# Side-chain replacements in a nanobody against GemA

The target was the regulatory protein GemA from Burkholderiaceae, possibly a single domain of it. The site was mostly helical, with adjoining loops, and mixed hydrophobic patches with charged side chains.

Target sequence: MLIAKTTLSKIHIAKQQLAMTDDEYRTVLHSVAGVSSAKDLTPEGAHKLLKHFERCGFKPKRTVGRRPSMDGSRAQRLQKIEALLADAGRPWDYLSGMVKRICKVDAIEFCDGQMLGKLITALQVDANRRREVRDGPA

Starting nanobody (VHH): EVQLVESGGGLVQPGRSLTLSCAASGFTFSSYVMGWYRQAPGKQRELVAAIKGSSIYYADSVKGRFTISRDNAKNSIYLQMNSLRPEDTALYYCAAIRYRYLLEYWGQGTQVTVSS

Predicted starting complex, target first:
Amino acid sequence: MLIAKTTLSKIHIAKQQLAMTDDEYRTVLHSVAGVSSAKDLTPEGAHKLLKHFERCGFKPKRTVGRRPSMDGSRAQRLQKIEALLADAGRPWDYLSGMVKRICKVDAIEFCDGQMLGKLITALQVDANRRREVRDGPA
Amino acid sequence: EVQLVESGGGLVQPGRSLTLSCAASGFTFSSYVMGWYRQAPGKQRELVAAIKGSSIYYADSVKGRFTISRDNAKNSIYLQMNSLRPEDTALYYCAAIRYRYLLEYWGQGTQVTVSS
């Protein structure tokens, strides 16, 4: 019933890469795999957990996004936001200033779909400006 | 098993009050953003009120009339709805959300109908 050491290592790397606190990690373990500790994971639970981490932005290797666990439109927007942050080398917490300034709310969880779209646009504009500074005008 | 159970909906006259309750189980309650959403016939679901830590959100249409509160000891949130109007008629949902990790849970909803 024990999962392989390589699988446990990958889960630890995902926790580090996503910058999860211990409390956040336990929350995800409970919510996704129904366990309190990684040592209690079944192979099926570990697979489900790693797929979920990949959707949150963990990149162990070439990863294909799958069906989201929430409303598809909202999940796609959140995944795109995470991808844009990752490309910029910015943590999730970078969003807090943007959310307050652009959406006039205190948390991303207070945003509707239109507000999430505004965040994506702002991140895309920032990405284009950073590319132009680095590479110059085409 | 994650459960969110709403209660307190009903039929009321305009100008009256209702209190909605949502009892949560099966997750670490204090780690989630909790909120109330509503969906009227033919309309999209909208966020009415939400709590994340000490931060509170209200939709403009309900500010000053609705109050959200949270009791972490009872794993519950509440929505006090005062001065109800016919446009508040909707199915009201409790939600537990953590967008960073794509976690989102919904209750079955409780109907609020405001009619003469």
């Amino acid at each position: 019933m024990l999962i392989a050491k390589t699988t446990l290592s990958k889960i630890h790397i995902a926790k580090q890469q996503l910058a999860m606190t211990d409390d956040e990690y336990r929350t995800v373990l409970h919510s996704v795999a129904g366990v309190s500790s990684a040592k209690d994971l079944t192979p099926e639970g570990a697979h489900k957990l790693l797929k979920h981490f990949e959707r949150c932005g963990f990149k162990p290797k070439r990863t294909v996004g799958r069906r989201p666990s929430m409303d598809g439109s909202r999940a796609q927007r959140l995944q795109k936001i995470e991808a844009l942050l990752a490309d910029a080398g910015r943590p999730w917490d970078y969003l807090s200033g943007m959310v307050k300034r652009i959406c006039k709310v205190d948390a991303i969880e207070f945003c509707d779909g239109q507000m999430l779209g505004k965040l994506i646009t702002a991140l895309q504009v920032d990405a284009n400006r950073r590319r132009e500074v680095r590479d110059g005008p085409a | 098993e994650v459960q969110l159970v709403e209660s307190g909906g009903g039929l009321v006259q305009p100008g009256r009050s209702l209190t909605l309750s949502c009892a949560a189980s099966g997750f670490t309650f204090s780690s989630y953003v909790m909120g109330w959403y509503r969906q009227a016939p033919g309309k999209q679901r909208e966020l009415v009120a939400a709590i994340k830590g000490s931060s509170i959100y209200y939709a403009d249409s309900v500010k000053g009339r609705f109050t959200i509160s949270r009791d972490n000891a009872k794993n519950s949130i509440y929505l006090q709805m005062n001065s109800l109007r016919p446009e508040d008629t909707a199915l009201y949902y409790c939600a537990a959300i953590r967008y960073r990790y794509l976690l989102e849970y919904w209750g079955q909803g409780t109907q609020v109908t405001v009619s003469s």

Numbering is sequential along each chain and follows no antibody scheme. All structures and binding effects were computed, and none was measured. Each variant was built from the running best and compared with it.

## Lys52Asp and Glu104Asn

Binder Lys52, in CDR2, lay against target Ala107 and Phe110 and formed a salt bridge with Glu109. Binder Glu104, in CDR3, touched target Met70 and paired with Arg74. Following Lys52Asp and Glu104Asn, the nanobody was predicted to bind far more weakly.

No reliable pose emerged. Removing both salt bridges, while putting an acid near target Glu109, was the likely cause.

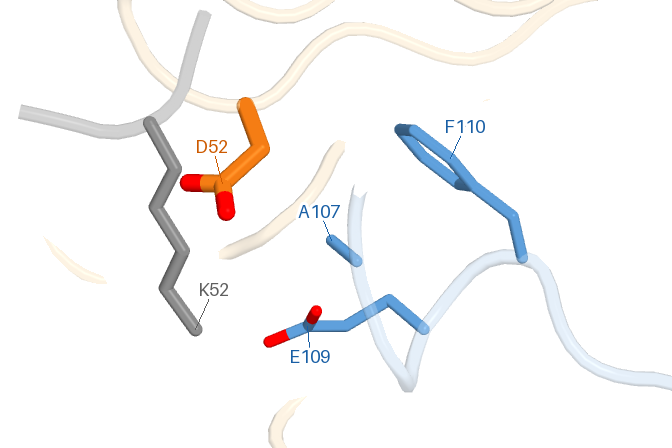
Lys52Asp, with the old side chain gray, the new one orange, and target Ala107, Glu109 and Phe110 blue. In every panel, a dashed line is a polar contact in that particular model; the text goes by what most predictions agree on, which may be fewer bonds.

## Ser55Arg and Arg100Asp

CDR2 Ser55 rested on target Asp106 and Phe110, while CDR3 Arg100 lay against target Trp92 and hydrogen-bonded to the Leu18 backbone. The predicted outcome for Ser55Arg with Arg100Asp was a large loss.

The binder could not be placed with confidence. Aspartate cannot donate arginine's hydrogen bond, and a long side chain at 55 may have crowded the target loop.

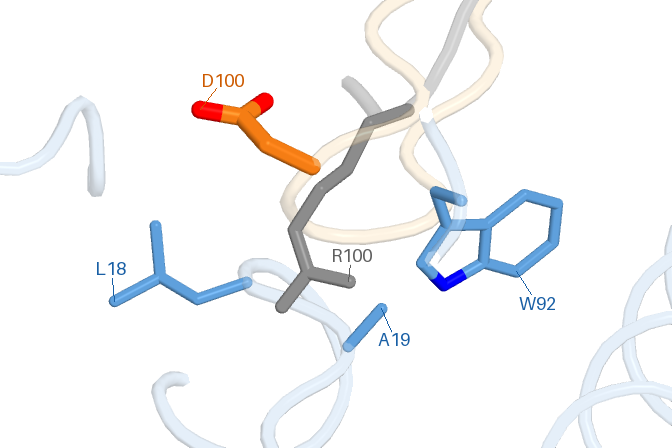
Arg100Asp near target Leu18, Ala19 and Trp92.

## Tyr101Arg and Tyr105Ser

CDR3 Tyr101 nestled among target Met20, Glu24, Val28 and Cys56, with a hydrogen bond to Glu24 and a backbone one to His52. Binder Tyr105 hydrogen-bonded to the backbone of target Ser31. For the Tyr101Arg and Tyr105Ser variant, the modelled interface bound worse.

The pose moved, neither new residue held a steady contact, and binder Glu104 came away from target Met70. Arginine probably suited the largely nonpolar surroundings of position 101 poorly.

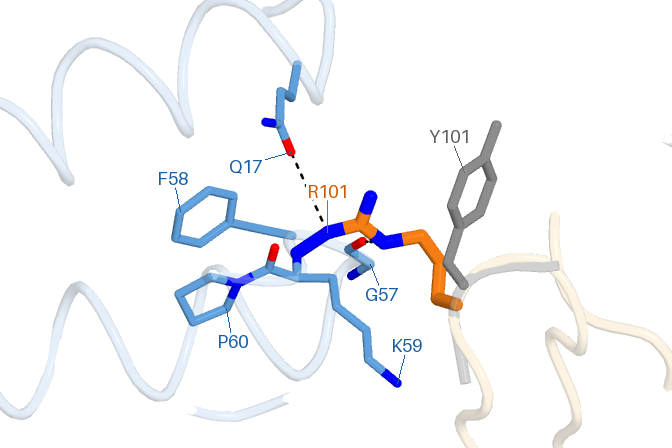
Tyr101Arg, with the old binder laid onto the new pose, near target Gln17, Phe58 and Lys59.

## Val33Thr and Ile97Leu

CDR1 Val33 and CDR3 Ile97 both leaned on target Glu109. After Val33Thr and Ile97Leu, the binder was predicted to bind more strongly, and this variant became the running best.

In a shifted pose, both residues still touched target Glu109, and Thr33 also reached target Phe110. Threonine is about the size of valine but has a hydroxyl, plausibly a better neighbour for a carboxylate. The different branching of leucine could also have helped.

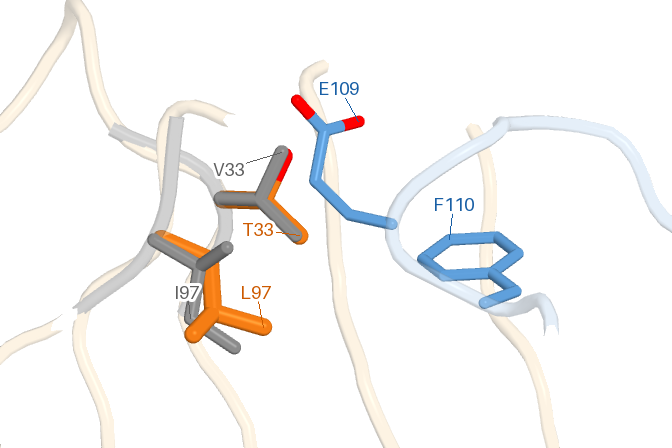
Val33Thr and Ile97Leu by target Glu109 and Phe110, with the old binder laid onto the new pose.

## Tyr99Arg and Leu102Val

CDR3 Tyr99 sat among target Met70, Arg74, Leu78, Ile108 and Glu109, making a backbone hydrogen bond to the last. Binder Leu102 touched target Leu78 and Gln79. Against the running best, Tyr99Arg with Leu102Val gave a large computed loss.

There was no dependable pose to inspect. A positive charge in a mostly hydrophobic pocket beside target Arg74 was probably unfavorable, and valine may have lacked leucine's reach.

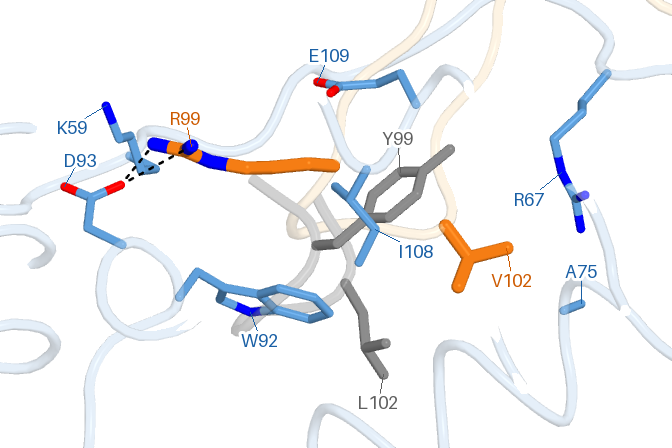
Tyr99Arg and Leu102Val, with target residues including Ala75, Trp92, Ile108 and Glu109.

## Tyr32Trp and Leu102Ser

CDR1 Tyr32 had no stable contact in the running best, whereas CDR3 Leu102 lay against target Leu78 and Gln79. With Tyr32Trp and Leu102Ser, the interface was predicted to bind far worse.

The pose shifted, Trp32 found no steady partner, and Ser102 only grazed target Met70 and Glu82. Lost hydrophobic packing at 102 seemed the likelier cause.

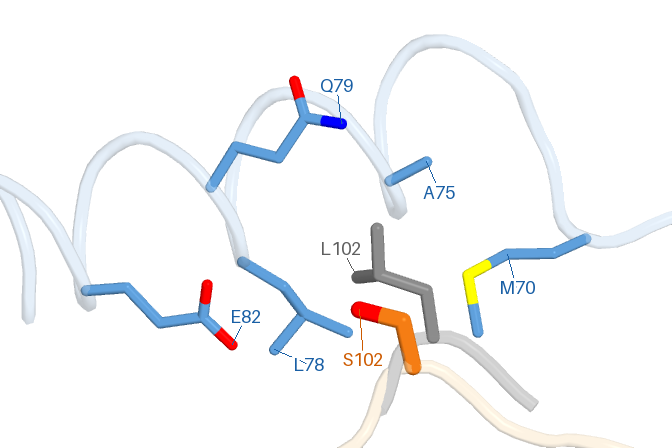
Leu102Ser near target Met70, Leu78, Gln79 and Glu82.

## Arg98Asp and Glu104Arg

In CDR3, Arg98 just brushed target Glu109, and Glu104 contacted target Met70 and formed a salt bridge with Arg74. Following the charge reversals Arg98Asp and Glu104Arg, predicted binding was much weaker.

No trustworthy pose was found. Each replacement would have faced a like charge on the target, so repulsion was a reasonable inference.

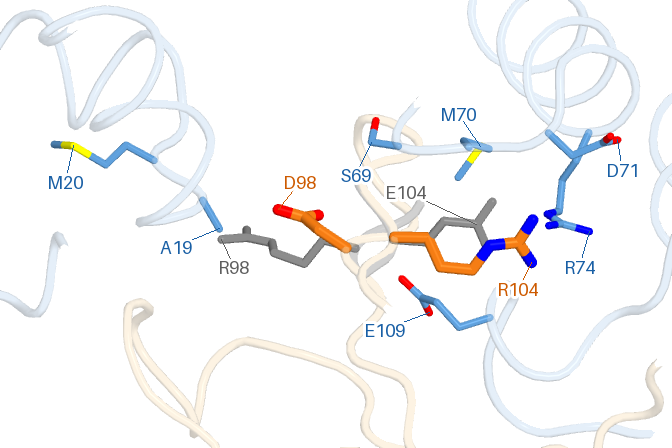
Glu104Arg and Arg98Asp, laid onto the earlier pose, near target Met70, Arg74 and Glu109.

## Gly26Phe and Ala50Leu

CDR1 Gly26 had no steady target contact, and CDR2 Ala50 sat against target Phe110. The computed result of Gly26Phe with Ala50Leu was a loss.

Phe26 gained no lasting contact. Leu50 still met target Phe110, but the pose moved and binder framework Leu47 lost that ring, although binder Ser55 gained a hydrogen bond to target Asp106. Extra bulk at 50 may have pushed the ring away from the framework.

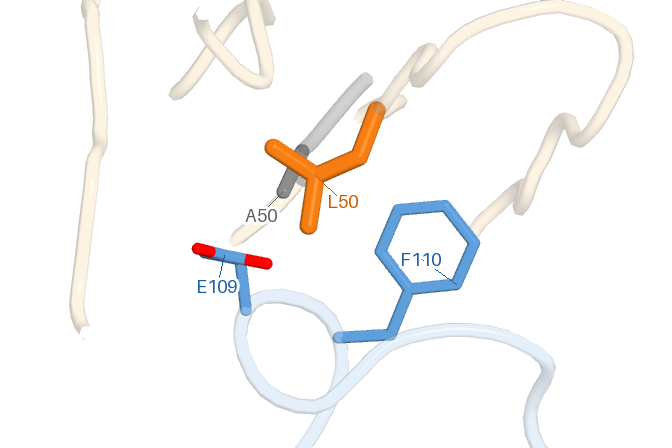
Ala50Leu beside target Glu109 and Phe110.

## Gly26His and Arg100Ile

Binder Gly26 still lacked a steady partner, while CDR3 Arg100 rested on target Trp92. For the Gly26His and Arg100Ile variant, the modelled interface bound worse.

The pose shifted, but His26 remained unengaged and Ile100 still touched target Trp92. The contacts did not explain the loss.

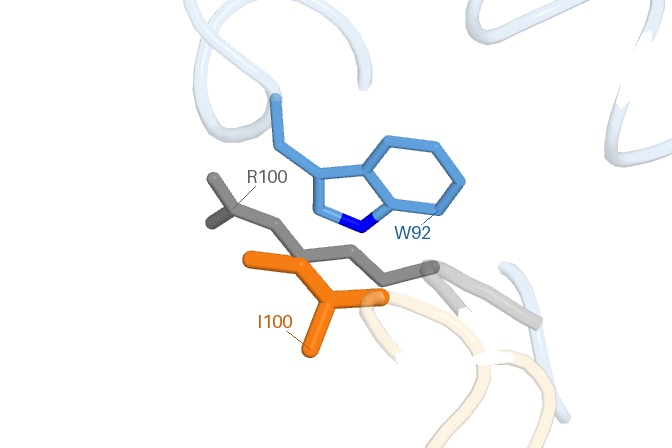
Arg100Ile beside target Trp92.

## Lys52Ile and Glu104Asn

Binder Lys52 paired with target Glu109 alongside Ala107 and Phe110, and binder Glu104 paired with target Arg74 alongside Met70. After Lys52Ile and Glu104Asn, the nanobody was expected to bind far more weakly.

Its placement was uncertain. Unlike the earlier aspartate, isoleucine added no negative charge, which suggested that giving up the two salt-bridging residues was damaging even without repulsion.

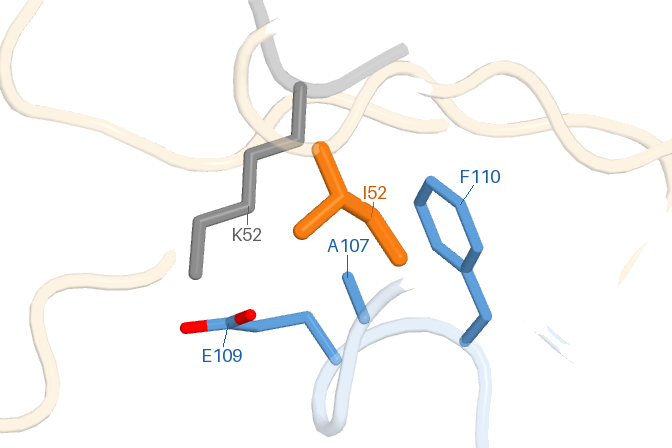
Lys52Ile, laid onto the earlier pose, near target Ala107, Glu109 and Phe110.

## Arg98Asn and Tyr99Phe

CDR3 Arg98 made only glancing contact with target Glu109, while Tyr99 occupied the pocket of target Met70, Arg74, Leu78, Ile108 and Glu109. The predicted outcome for Arg98Asn with Tyr99Phe was a gain, and both were carried into the new running best.

Phe99 kept the pocket contacts and backbone hydrogen bond, and Asn98 still skimmed target Glu109. As the pose shifted, binder Gly26 gained a backbone hydrogen bond to target His30, and binder Tyr32 regained its starting contacts with target Thr27 and Ser31. Binder Ser55 left target Asp106. The pocket may have preferred a ring without a hydroxyl to bury, but neither replacement was tested alone.

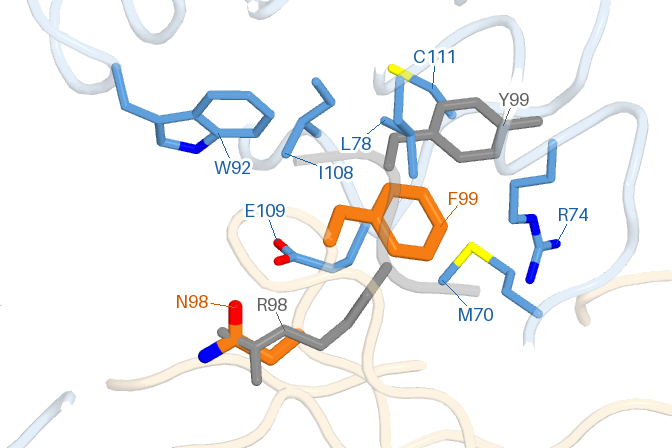
Tyr99Phe and Arg98Asn near target Met70, Arg74, Leu78, Ile108 and Glu109.

## Ala50Val and Arg100Lys

Binder Ala50 touched target Phe110, and binder Arg100 touched target Trp92. With Ala50Val and Arg100Lys, the computed interface bound far worse.

Both contacts survived, but binder Leu47 lost target Phe110, and binder Lys52 lost its packing against target Glu109. This echoed Ala50Leu and suggested crowding, though it did not explain why this pair cost more. Losing arginine's flat guanidinium group may have contributed.

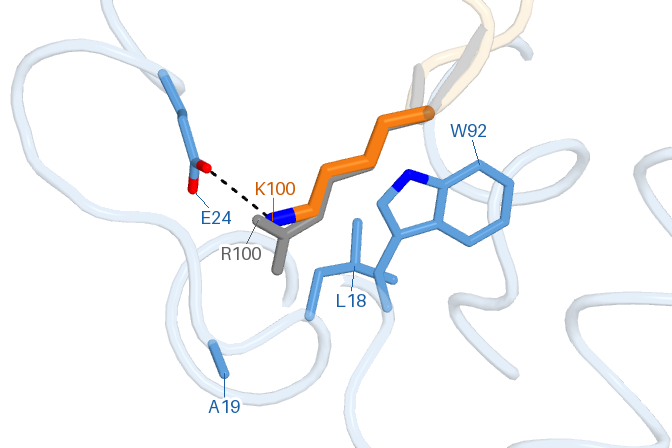
Arg100Lys near target Leu18, Ala19, Glu24 and Trp92.

## Leu102Ser and Tyr105Gln

CDR3 Leu102 now lay among target Arg55, Cys56, Met70, Leu78 and Gln79. Binder Tyr105 rested on target Ser31 and hydrogen-bonded to its backbone. Following Leu102Ser and Tyr105Gln, the binder was predicted to bind much more weakly.

Ser102 scarcely reached target His52, Arg55 and Cys56, and Gln105 held no steady contact. Binder Gly26 and Tyr32 lost their contacts, though Ser55 returned to target Asp106. Serine again appeared too small and polar for position 102.

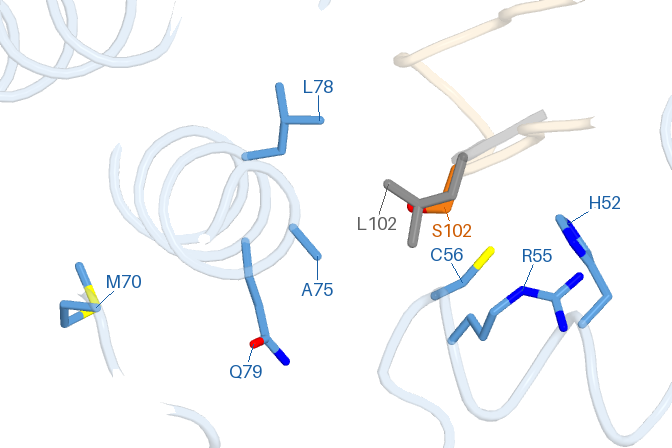
Leu102Ser among target His52, Arg55, Cys56, Met70, Leu78 and Gln79.

## Tyr101Met and Glu104Gln

Binder Tyr101 contacted target Met20, Glu24, Val28, His52 and Cys56, and binder Glu104 lay by target Met70 and paired with Arg74. Relative to the running best, Tyr101Met with Glu104Gln was a predicted loss.

Met101 kept target Met20, Val28 and the backbone bond to His52, but lost Glu24 and Cys56. Gln104 kept target Met70, hydrogen-bonded to Arg74 and added a backbone bond to Ser69. Binder Lys52 no longer packed against target Glu109. The new contacts probably compensated only partly for the missing phenol ring and salt bridge.

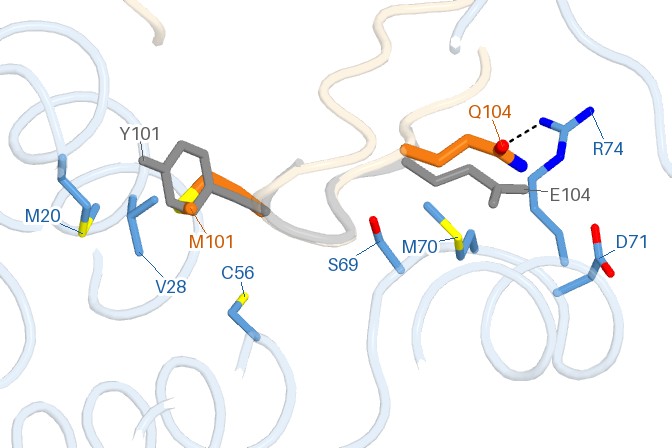
Tyr101Met and Glu104Gln near target Met20, Val28, Ser69, Met70 and Arg74.

## Thr33Lys and Phe99Ile

CDR1 Thr33 touched target Glu109 and Phe110 and hydrogen-bonded to the former. CDR3 Phe99 filled the pocket around target Met70, Leu78 and Ile108. For the Thr33Lys and Phe99Ile variant, the modelled interface bound far worse.

No convincing pose resulted. Lysine may have been too long despite its complementary charge, and isoleucine may have filled the pocket less well than a ring.

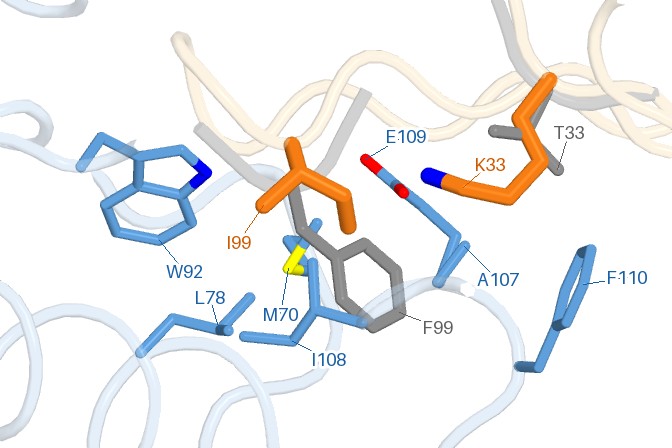
Phe99Ile and Thr33Lys, laid onto the earlier pose, near target Met70, Leu78, Ile108, Glu109 and Phe110.

## Val33Thr, Ile97Leu, Arg98Asn and Tyr99Phe together

The best design overall carried these four replacements. It was predicted to bind far better than the start, with a confidently modelled interface.

Final sequence: EVQLVESGGGLVQPGRSLTLSCAASGFTFSSYTMGWYRQAPGKQRELVAAIKGSSIYYADSVKGRFTISRDNAKNSIYLQMNSLRPEDTALYYCAALNFRYLLEYWGQGTQVTVSS

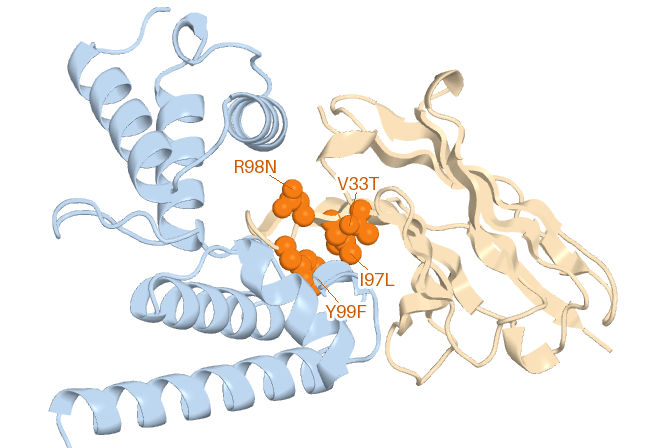
The final complex, with the target pale blue, the binder pale orange and the replaced side chains as orange spheres.

## What GemA wanted from a binder

The predictions favored a CDR3 that covered the target's hydrophobic patches: phenylalanine at 99 between target Met70, Leu78 and Ile108, tyrosine at 101 by target Met20, Glu24 and Val28, and leucine at 102 by target Leu78. The best design also kept Arg100 on target Trp92 and Tyr105 on target Ser31.

They also favored matched charges, with binder Lys52 against target Glu109 and binder Glu104 against target Arg74. Around target Glu109 and Phe110, the preferred binder combination was a small hydrogen-bonding threonine at 33, leucine at 97, neutral asparagine at 98, and an alanine at 50 that let Leu47 reach the ring.

Predicted binding fell in variants that removed those salt bridges, enlarged position 50, replaced Arg100, shortened Leu102 or gave up the ring at 99 or 101. Because replacements always came in pairs, each single-position preference remained an inference.